The target is a DUF2187 domain-containing protein from Loigolactobacillus.

Target sequence: MAQSNHTAPEENEQSRRFTAGDQVQITKEQGIPDCIGTITKKYVNSALVKLEAGGKITPKIMEEINGRYVVSYRHLQKVQSEPENA

Starting nanobody, numbered sequentially rather than by an antibody scheme: DVQLVESGGGLVQPGGSLRLSCAASESITDSDDMAWYRQGPGEQRELVAVIFGGGITFYADSVKGRFTISRDNAKNMVYLLMSNLRPEDTAVYYCNRLDSEPWGQGTQVTVSS

Predicted complex (target, then binder):
């Protein structure tokens, strides 16, 4: 069968749980410590995440990765909650 | 316009190895994060591996422990060493700067017994 010329990215169940702009917690990703960042682009099985400096994310790490890292969706959790301490 | 030319693909049996090469028409520096992507039949292009300017690497779960990305900035080259290949690794493989366009023609890898 001929394929469509449709250019929309393929999404799976894990990819659909995240959107560019989401703040996310990164855990157990090899190559960087646990940290927080913001998704800037989605791939099929991973996302490009702009990392927040501080804590275990040292200036050296930030320089080595140009401020961003690629993380499998399995290692992301969305940081989105209702206000709790009102 | 930066041109990236992929090569080194071919037909290989399951368990085999290939090394893909990516030649850049312009200088690659430590400020360039370089990546390999692949697109299987009827699928969208997926990110496979990244080598960041400082040398830190990322691998998709499906290829961890089997693929190794490397770079040689002096030669404007990026490589993907693929070992223990499986039929599901069959795809056209593309090299690019991370999060960048346009795409080259890619190099076909076919893993079949």
């Amino acid at each position: 069968m001929a394929q469509s010329n449709h250019t929309a990215p393929e999404e799976n169940e894990q990819s659909r749980r995240f959107t560019a702009g989401d703040q996310v917690q990164i855990t157990k990703e090899q190559g960087i410590p646990d940290c927080i960042g913001t998704i800037t682009k989605k791939y099929v099985n991973s996302a490009l995440v702009k990392l927040e400096a501080g804590g275990k994310i040292t200036p050296k790490i930030m320089e080595e990765i140009n401020g961003r890292y690629v993380v499998s969706y399995r290692h992301l959790q969305k940081v989105q909650s209702e206000p709790e301490n009102a | 316009d930066v041109q990236l030319v992929e090569s080194g693909g071919g037909l290989v049996q399951p368990g085999g190895s290939l090394r893909l090469s990516c030649a850049a028409s312009e200088s690659i520096t430590d400020s360039d994060d370089m990546a390999w992507y692949r697109q299987g039949p009827g699928e969208q292009r997926e990110l496979v591996a990244v080598i960041f300017g400082g040398g830190i690497t990322f691998y998709a779960d499906s290829v961890k422990g089997r693929f190794t990305i490397s770079r040689d900035n002096a030669k404007n080259m990026v490589y993907l060493l693929m070992s223990n290949l499986r039929p599901e690794d069959t795809a056209v493989y593309y090299c690019n700067r991370l999060d960048s366009e346009p795409w080259g023609q890619g190099t076909q890898v076919t893993v079949s017994s």

All structures and binding outcomes here are computed predictions, and none comes from an assay.

## Step 1: L98Y and D99H

The binder is modified through L98Y and D99H, and its predicted affinity falls sharply. In the starting CDR3, Leu98 rests against target Leu48, Arg68 and Val70, while Asp99 forms a salt bridge with target Lys41. The variant cannot be placed reliably, perhaps because of added bulk, lost charge or both. The starting design remains the current lead.

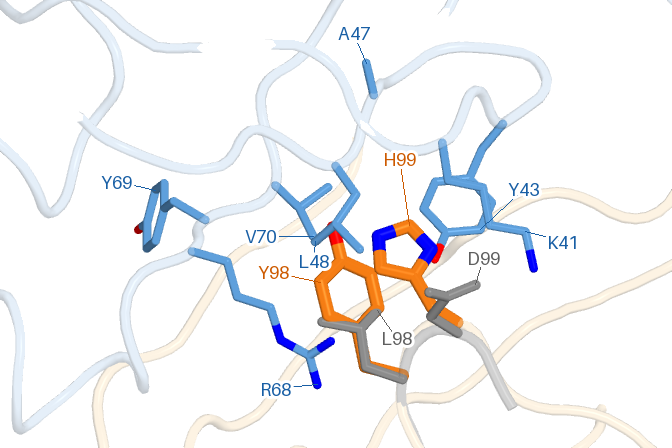
L98Y and D99H overlaid on the earlier pose near target Lys41, Leu48 and Val70, with old side chains gray, new ones orange and target residues blue. Throughout, dashed lines are the polar contacts of just the one model drawn; the discussion ignores those that don't recur across predictions.

## Step 2: S31W and L98W

Variant S31W with L98W, modelled against the target, shows a large loss in affinity and is dropped. Ser31 in CDR1 only grazes target Asn66, whereas binder Leu98 sits against a largely nonpolar patch. No dependable binding mode emerges. Tryptophan may fit that patch poorly, though either swap could be responsible.

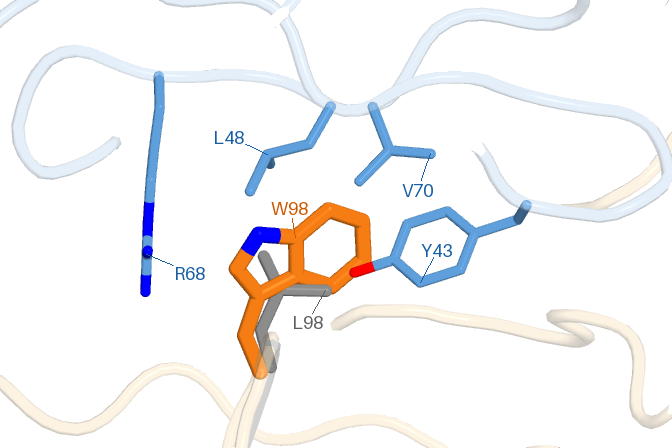
L98W overlaid on the earlier pose, among target Tyr43, Leu48, Arg68 and Val70.

## Step 3: D33E and L98D

Computed against the current lead, D33E with L98D is strongly negative for binding. Asp33 in CDR1 hydrogen-bonds to target Asn66 and pairs with target Arg68. Glutamate keeps that charge but lengthens its reach, while aspartate at binder position 98 would bring charge beside nonpolar residues. The variant finds no clear placement and is discarded.

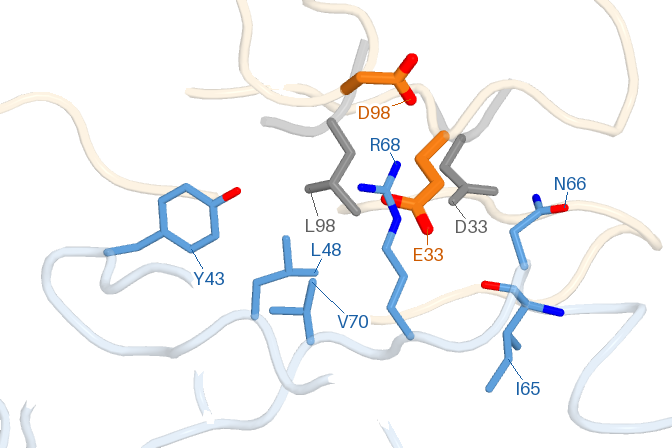
D33E and L98D overlaid on the earlier pose, near target Leu48, Asn66, Arg68 and Val70.

## Step 4: D33L and F52M

With D33L and F52M, predicted affinity drops steeply, so the lead stands. Leucine cannot reproduce the polar bonds of binder Asp33, and methionine removes the CDR2 ring that lies against target Ile65 and Tyr69. The resulting complex is too uncertain to show which loss matters more.

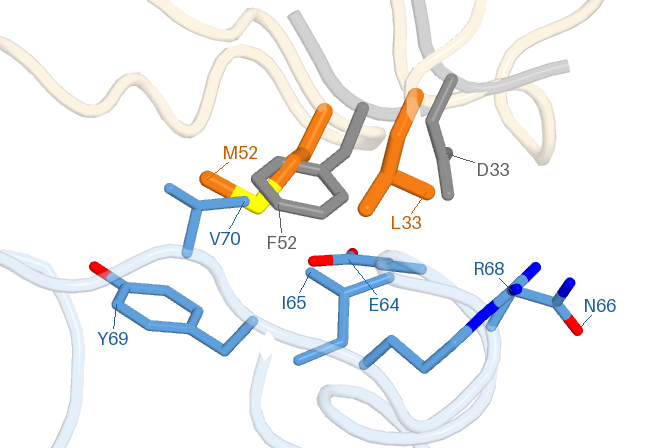
D33L and F52M beside target Ile65, Asn66, Arg68 and Tyr69.

## Step 5: D30E and L98G

The D30E and L98G variant suffers a large predicted loss in affinity and is set aside. Asp30 in CDR1 only brushes target Asn66, but glycine deletes the whole side chain of binder Leu98, and no reliable pose remains. Larger, charged and smaller replacements have all fared badly, suggesting that leucine's shape suits the patch, although none was tested alone.

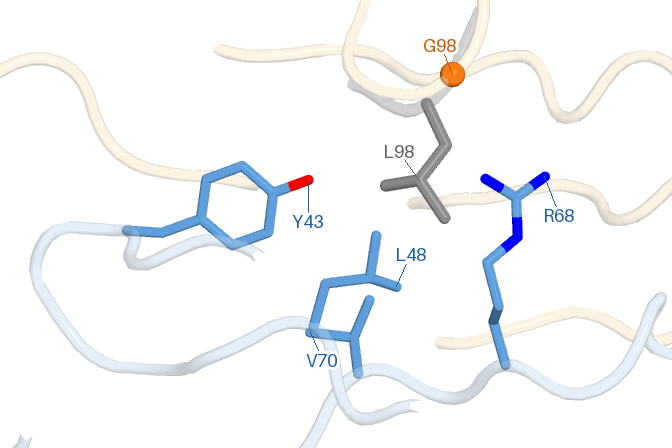
L98G facing target Tyr43, Leu48, Arg68 and Val70.

## Step 6: D33S and G55D

Relative to the current lead, D33S with G55D computes as far worse for binding, and neither is kept. Serine lacks the charge that pairs binder Asp33 with target Arg68. Gly55 in CDR2 has no lasting target contact, though its flexibility could help the loop turn. Without a trustworthy placement, both explanations remain inferences.

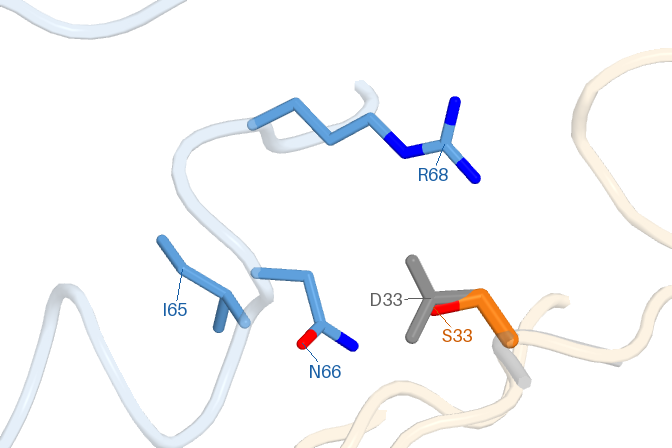
D33S overlaid on the earlier pose, near target Ile65, Asn66 and Arg68.

## Step 7: F52Y

The binder takes the single swap F52Y, and its predicted affinity rises. The CDR2 ring still lies against target Ile65 and Tyr69, and it gains a hydrogen bond to the backbone of target Val70. Tyrosine's hydroxyl appears to add a polar bond at no cost in packing. This variant becomes the current lead.

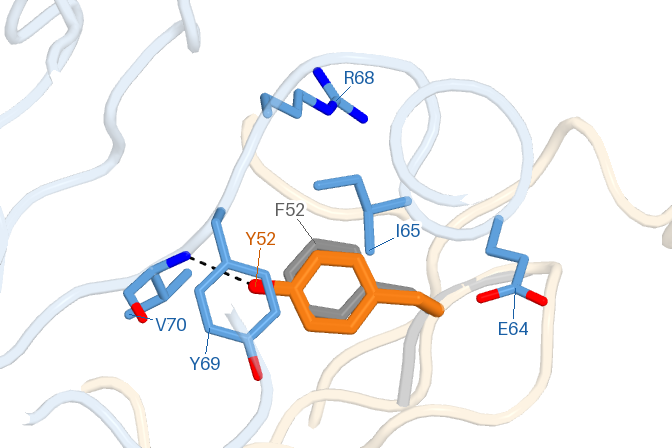
F52Y beside target Ile65, Tyr69 and Val70.

## Step 8: D32Y and F58L

Variant D32Y with F58L shows a loss in modelled affinity and is not kept. In CDR1, Tyr32 gives up the faint contact aspartate had with target Asn66. In CDR2, Phe58 meets target Val70; leucine reaches both Val70 and Tyr69, but binder Ile56 loses its own contact with that tyrosine. A new contact may thus come at a neighbour's expense.

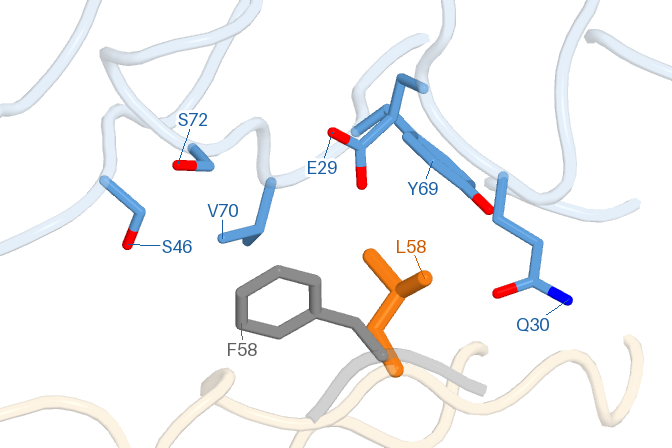
F58L near target Ser46, Tyr69 and Val70.

## Step 9: G54L and F58G

Computed against the current lead, G54L with F58G is negative for binding, and the lead stays. In CDR2, Leu54 leans on target Glu64 but loses glycine's backbone hydrogen bond to it. Binder Gly58 no longer reaches target Val70, and a backbone hydrogen bond between binder Asp30 and target Asn66 also disappears. The new packing apparently cannot repay these losses.

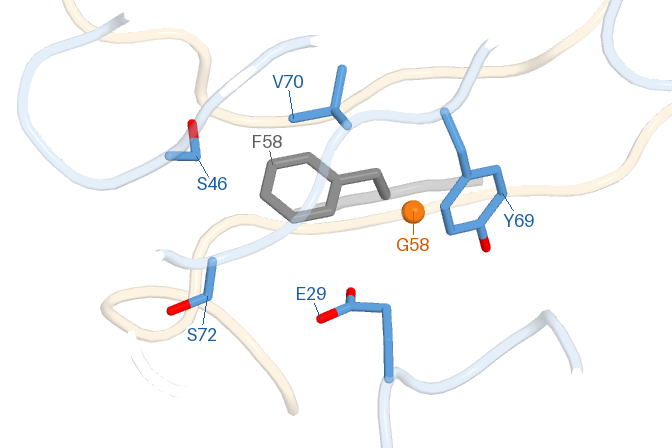
F58G opposite target Ser46, Tyr69 and Val70.

## Step 10: F58Y and D99R

After F58Y and D99R, expected affinity falls heavily, and both are discarded. The first adds a hydroxyl to the ring beside target Val70, and the second turns the partner of target Lys41 positive. Repulsion is a plausible cause, but the variant has no settled pose to confirm it.

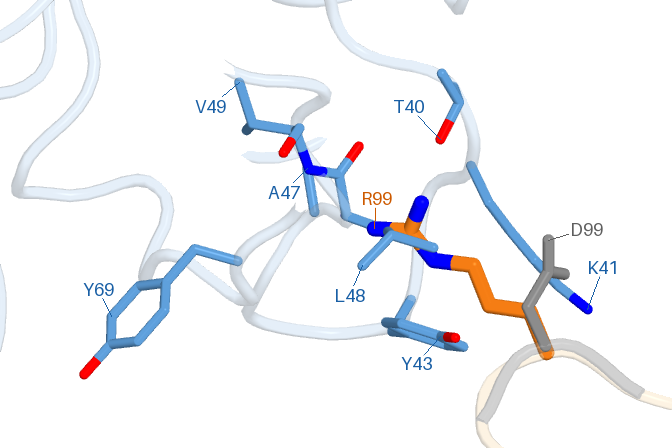
D99R overlaid on the earlier pose, near target Lys41, Tyr43 and Leu48.

## Step 11: D33L and F58K

The D33L and F58K variant loses predicted affinity and is passed over. Binder Lys58 gains a salt bridge to target Glu29, while binder Leu33 touches target Ile65, Asn66 and Arg68 without aspartate's polar bonds. The backbone bond to target Glu64 shifts from binder Gly54 to Gly53, and binder Asp30 and Ile56 lose contacts. The new charge pair seems insufficient compensation.

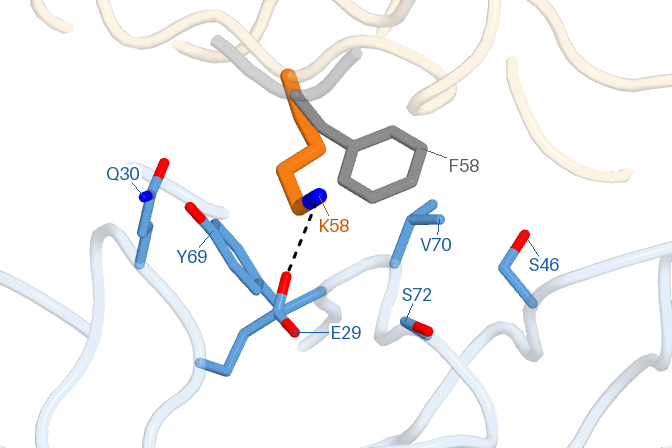
F58K with target Glu29, Tyr69 and Val70.

## Step 12: D30S and G53Q

Compared with the current lead, D30S with G53Q computes as positive for binding. Binder Ser30 gives up the backbone hydrogen bond to target Asn66. In CDR2, where Gly53 hardly reached the target, Gln53 hydrogen-bonds to the backbone of target Glu63 and pairs backbone to backbone with target Glu64. These bonds to the helix probably explain the gain, though the swaps are not separated. Both carry forward.

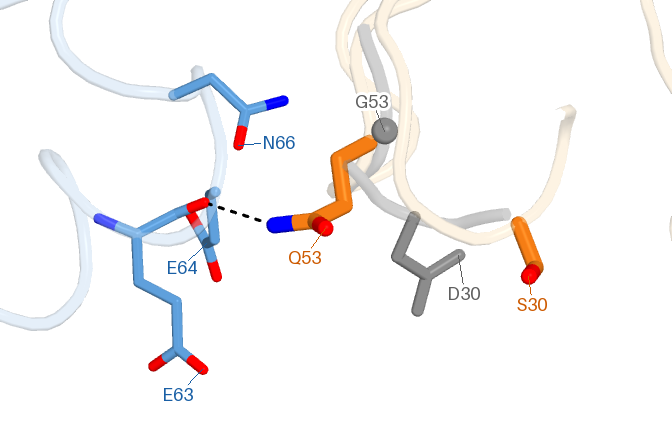
D30S and G53Q near target Glu63, Glu64 and Asn66.

## Step 13: D33T and D99Y

Changing the binder through D33T and D99Y lowers predicted affinity greatly, so the lead is unchanged. The swaps remove the acidic partners of target Arg68 and Lys41 together. No convincing complex results, consistent with those salt bridges helping to position the binder.

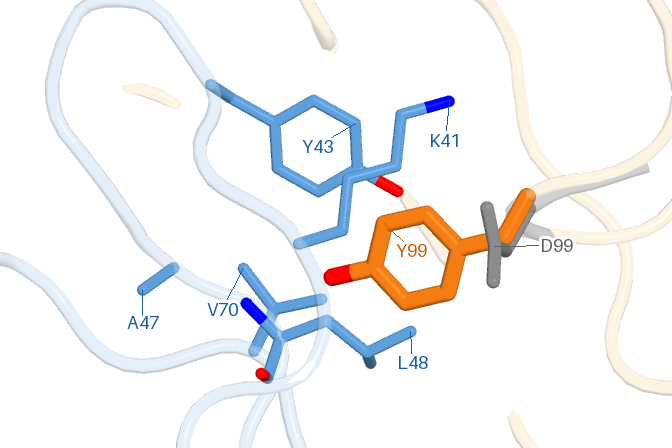
D99Y overlaid on the earlier pose, beside target Lys41, Tyr43 and Leu48.

## Step 14: S31G and I56R

Variant S31G with I56R shows a large gain in modelled affinity. Binder position 31 only skims target Asn66, before and after. In CDR2, Arg56 keeps isoleucine's contact with target Tyr69, lies against target Gly31, hydrogen-bonds to its backbone and forms a salt bridge with target Glu64. Arginine's long stem and charged tip make it the likelier contributor, but it is not tested alone. Both swaps enter the current lead.

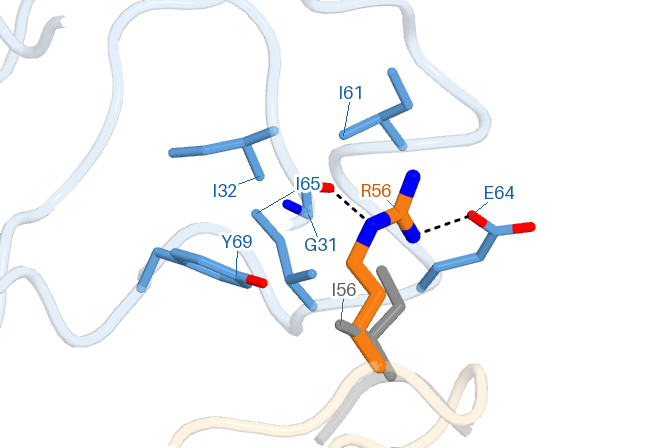
I56R among target Gly31, Glu64 and Tyr69.

## Step 15: D32Q

Computed against the current lead, D32Q is about flat for binding and is not adopted. Aspartate and glutamine at this CDR1 position both make only marginal contact with target Asn66, so the charge here seems to matter little.

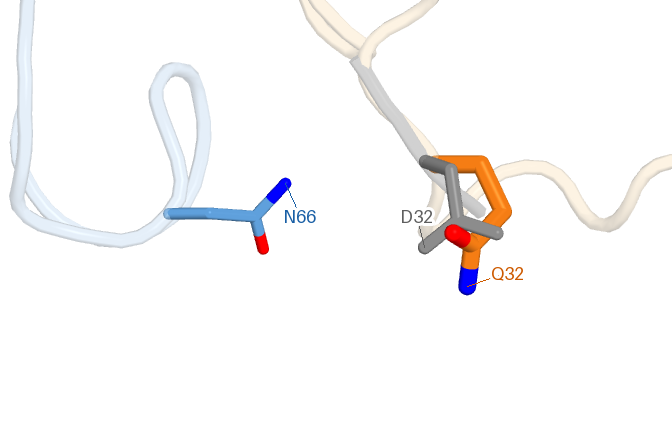
D32Q beside target Asn66.

## Step 16: D33T and V50Q

With D33T and V50Q, predicted affinity plunges, and the lead holds. Threonine cannot keep the salt bridge from binder Asp33 to target Arg68. Glutamine puts a longer, polar side chain where Val50 in CDR2 lightly touches target Val70. The variant's placement is unresolved, and either change may contribute.

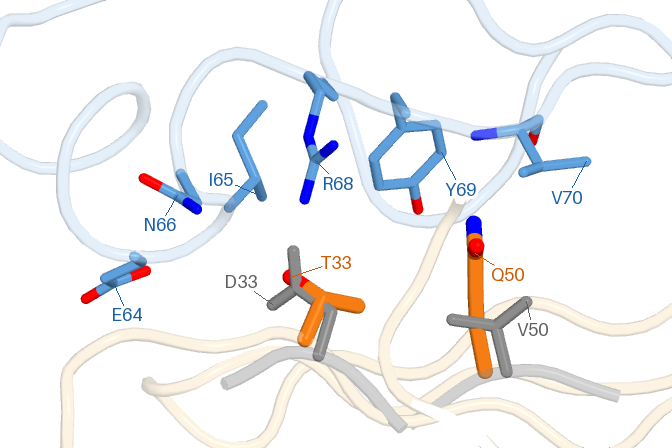
D33T and V50Q near target Asn66, Arg68 and Val70.

## Step 17: D33R and Q53T

The D33R and Q53T variant shows a predicted loss in affinity and is dropped. Binder Arg33 still touches target Asn66 but loses the hydrogen bond, and it sets a positive charge near target Arg68. Binder Thr53 makes a backbone bond with target Glu64 in place of glutamine's bond to target Glu63. Both changes could carry a cost.

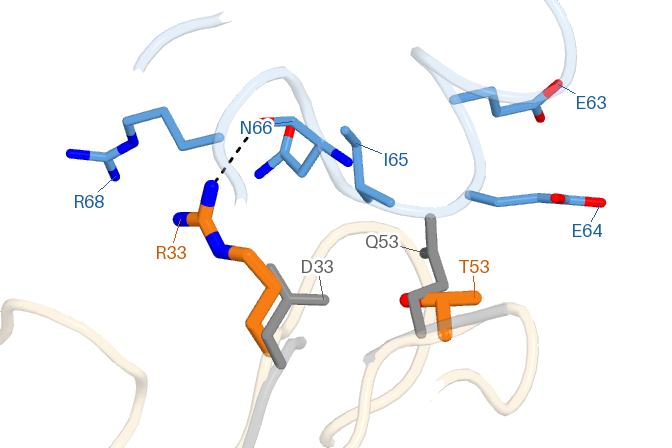
D33R and Q53T with target Glu63, Glu64, Asn66 and Arg68.

## Step 18: D33N and F58K

Set against the current lead, D33N with F58K computes as negative for binding and is not kept. Neutral binder Asn33 bonds to the backbone of target Ile65 instead of engaging Asn66 and Arg68. Binder Lys58 pairs with target Glu29 and bonds to the backbone of target Val70. Hydrogen bonds appear elsewhere, but binder Asp61 and Asp99 lose their salt bridges to target Arg74 and Lys41, which may outweigh the gains.

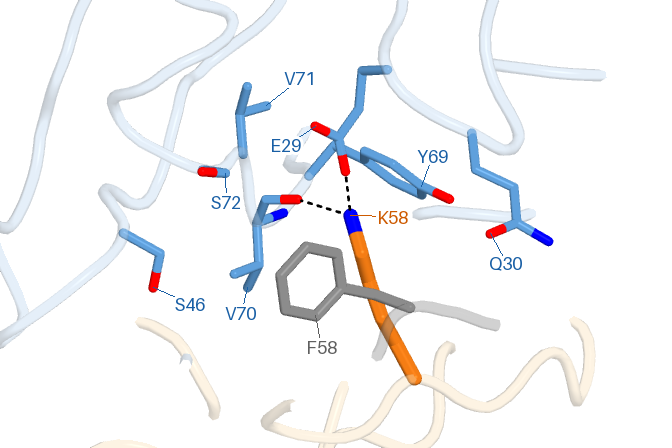
F58K near target Glu29, Tyr69 and Val70.

## Step 19: D33E and F58L

The binder receives D33E and F58L, and its expected affinity falls sharply, leaving the lead in place. The swaps preserve the negative charge facing target Arg68 and the nonpolar character facing target Val70, yet no reliable pose emerges. Length and shape probably matter at one or both positions.

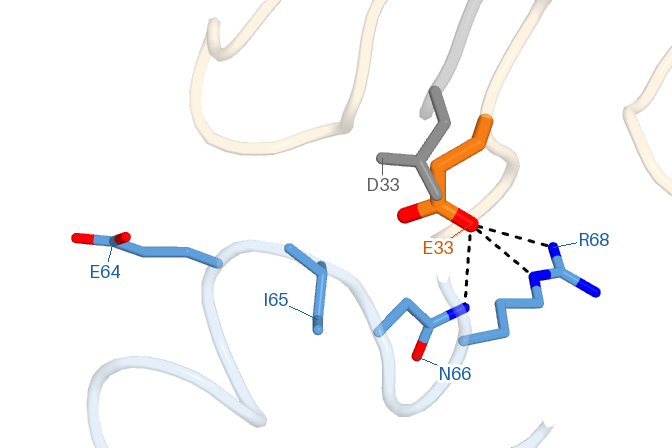
D33E beside target Ile65, Asn66 and Arg68.

## What this target wants

The best design overall carries D30S, S31G, F52Y, G53Q and I56R. It has a confidently modelled interface and is predicted to bind far better than the start.

Final sequence: DVQLVESGGGLVQPGGSLRLSCAASESITSGDDMAWYRQGPGEQRELVAVIYQGGRTFYADSVKGRFTISRDNAKNMVYLLMSNLRPEDTAVYYCNRLDSEPWGQGTQVTVSS

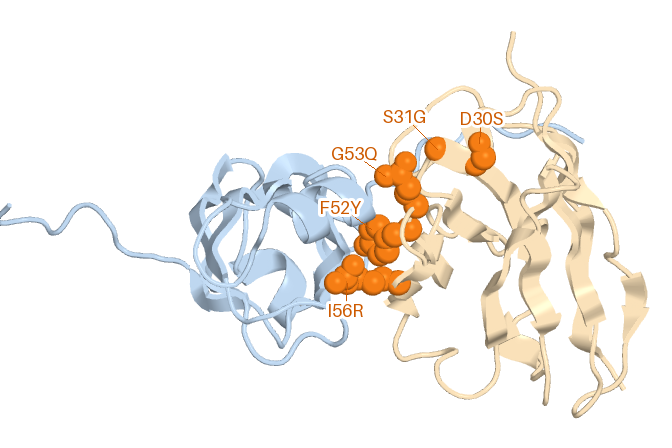
The final complex, with the target pale blue, the binder pale orange and side chains that differ from the start as orange spheres.

The predictions favor a CDR2 that combines packing with polar bonds: tyrosine at 52 for target Ile65, Tyr69 and the Val70 backbone, glutamine at 53 for the target Glu63 backbone, glycine at 54 for the target Glu64 backbone, and arginine at 56 for target Gly31 and Glu64. Only the tyrosine's benefit is isolated by a single swap.

They also favor keeping binder Asp33 and Asp99 opposite target Arg68 and Lys41, binder Leu98 against target Leu48 and Val70, and binder Phe58 against target Val70. In the framework, Tyr37 and Leu47 cover target Tyr43, and Asp61 pairs with target Arg74.

The changes to avoid are removing or reversing the charge at binder positions 33 and 99, lengthening Asp33, and reshaping Leu98 or Phe58. Every variant that alters these positions is predicted to bind less well, though each carries two swaps, so the individual costs remain uncertain.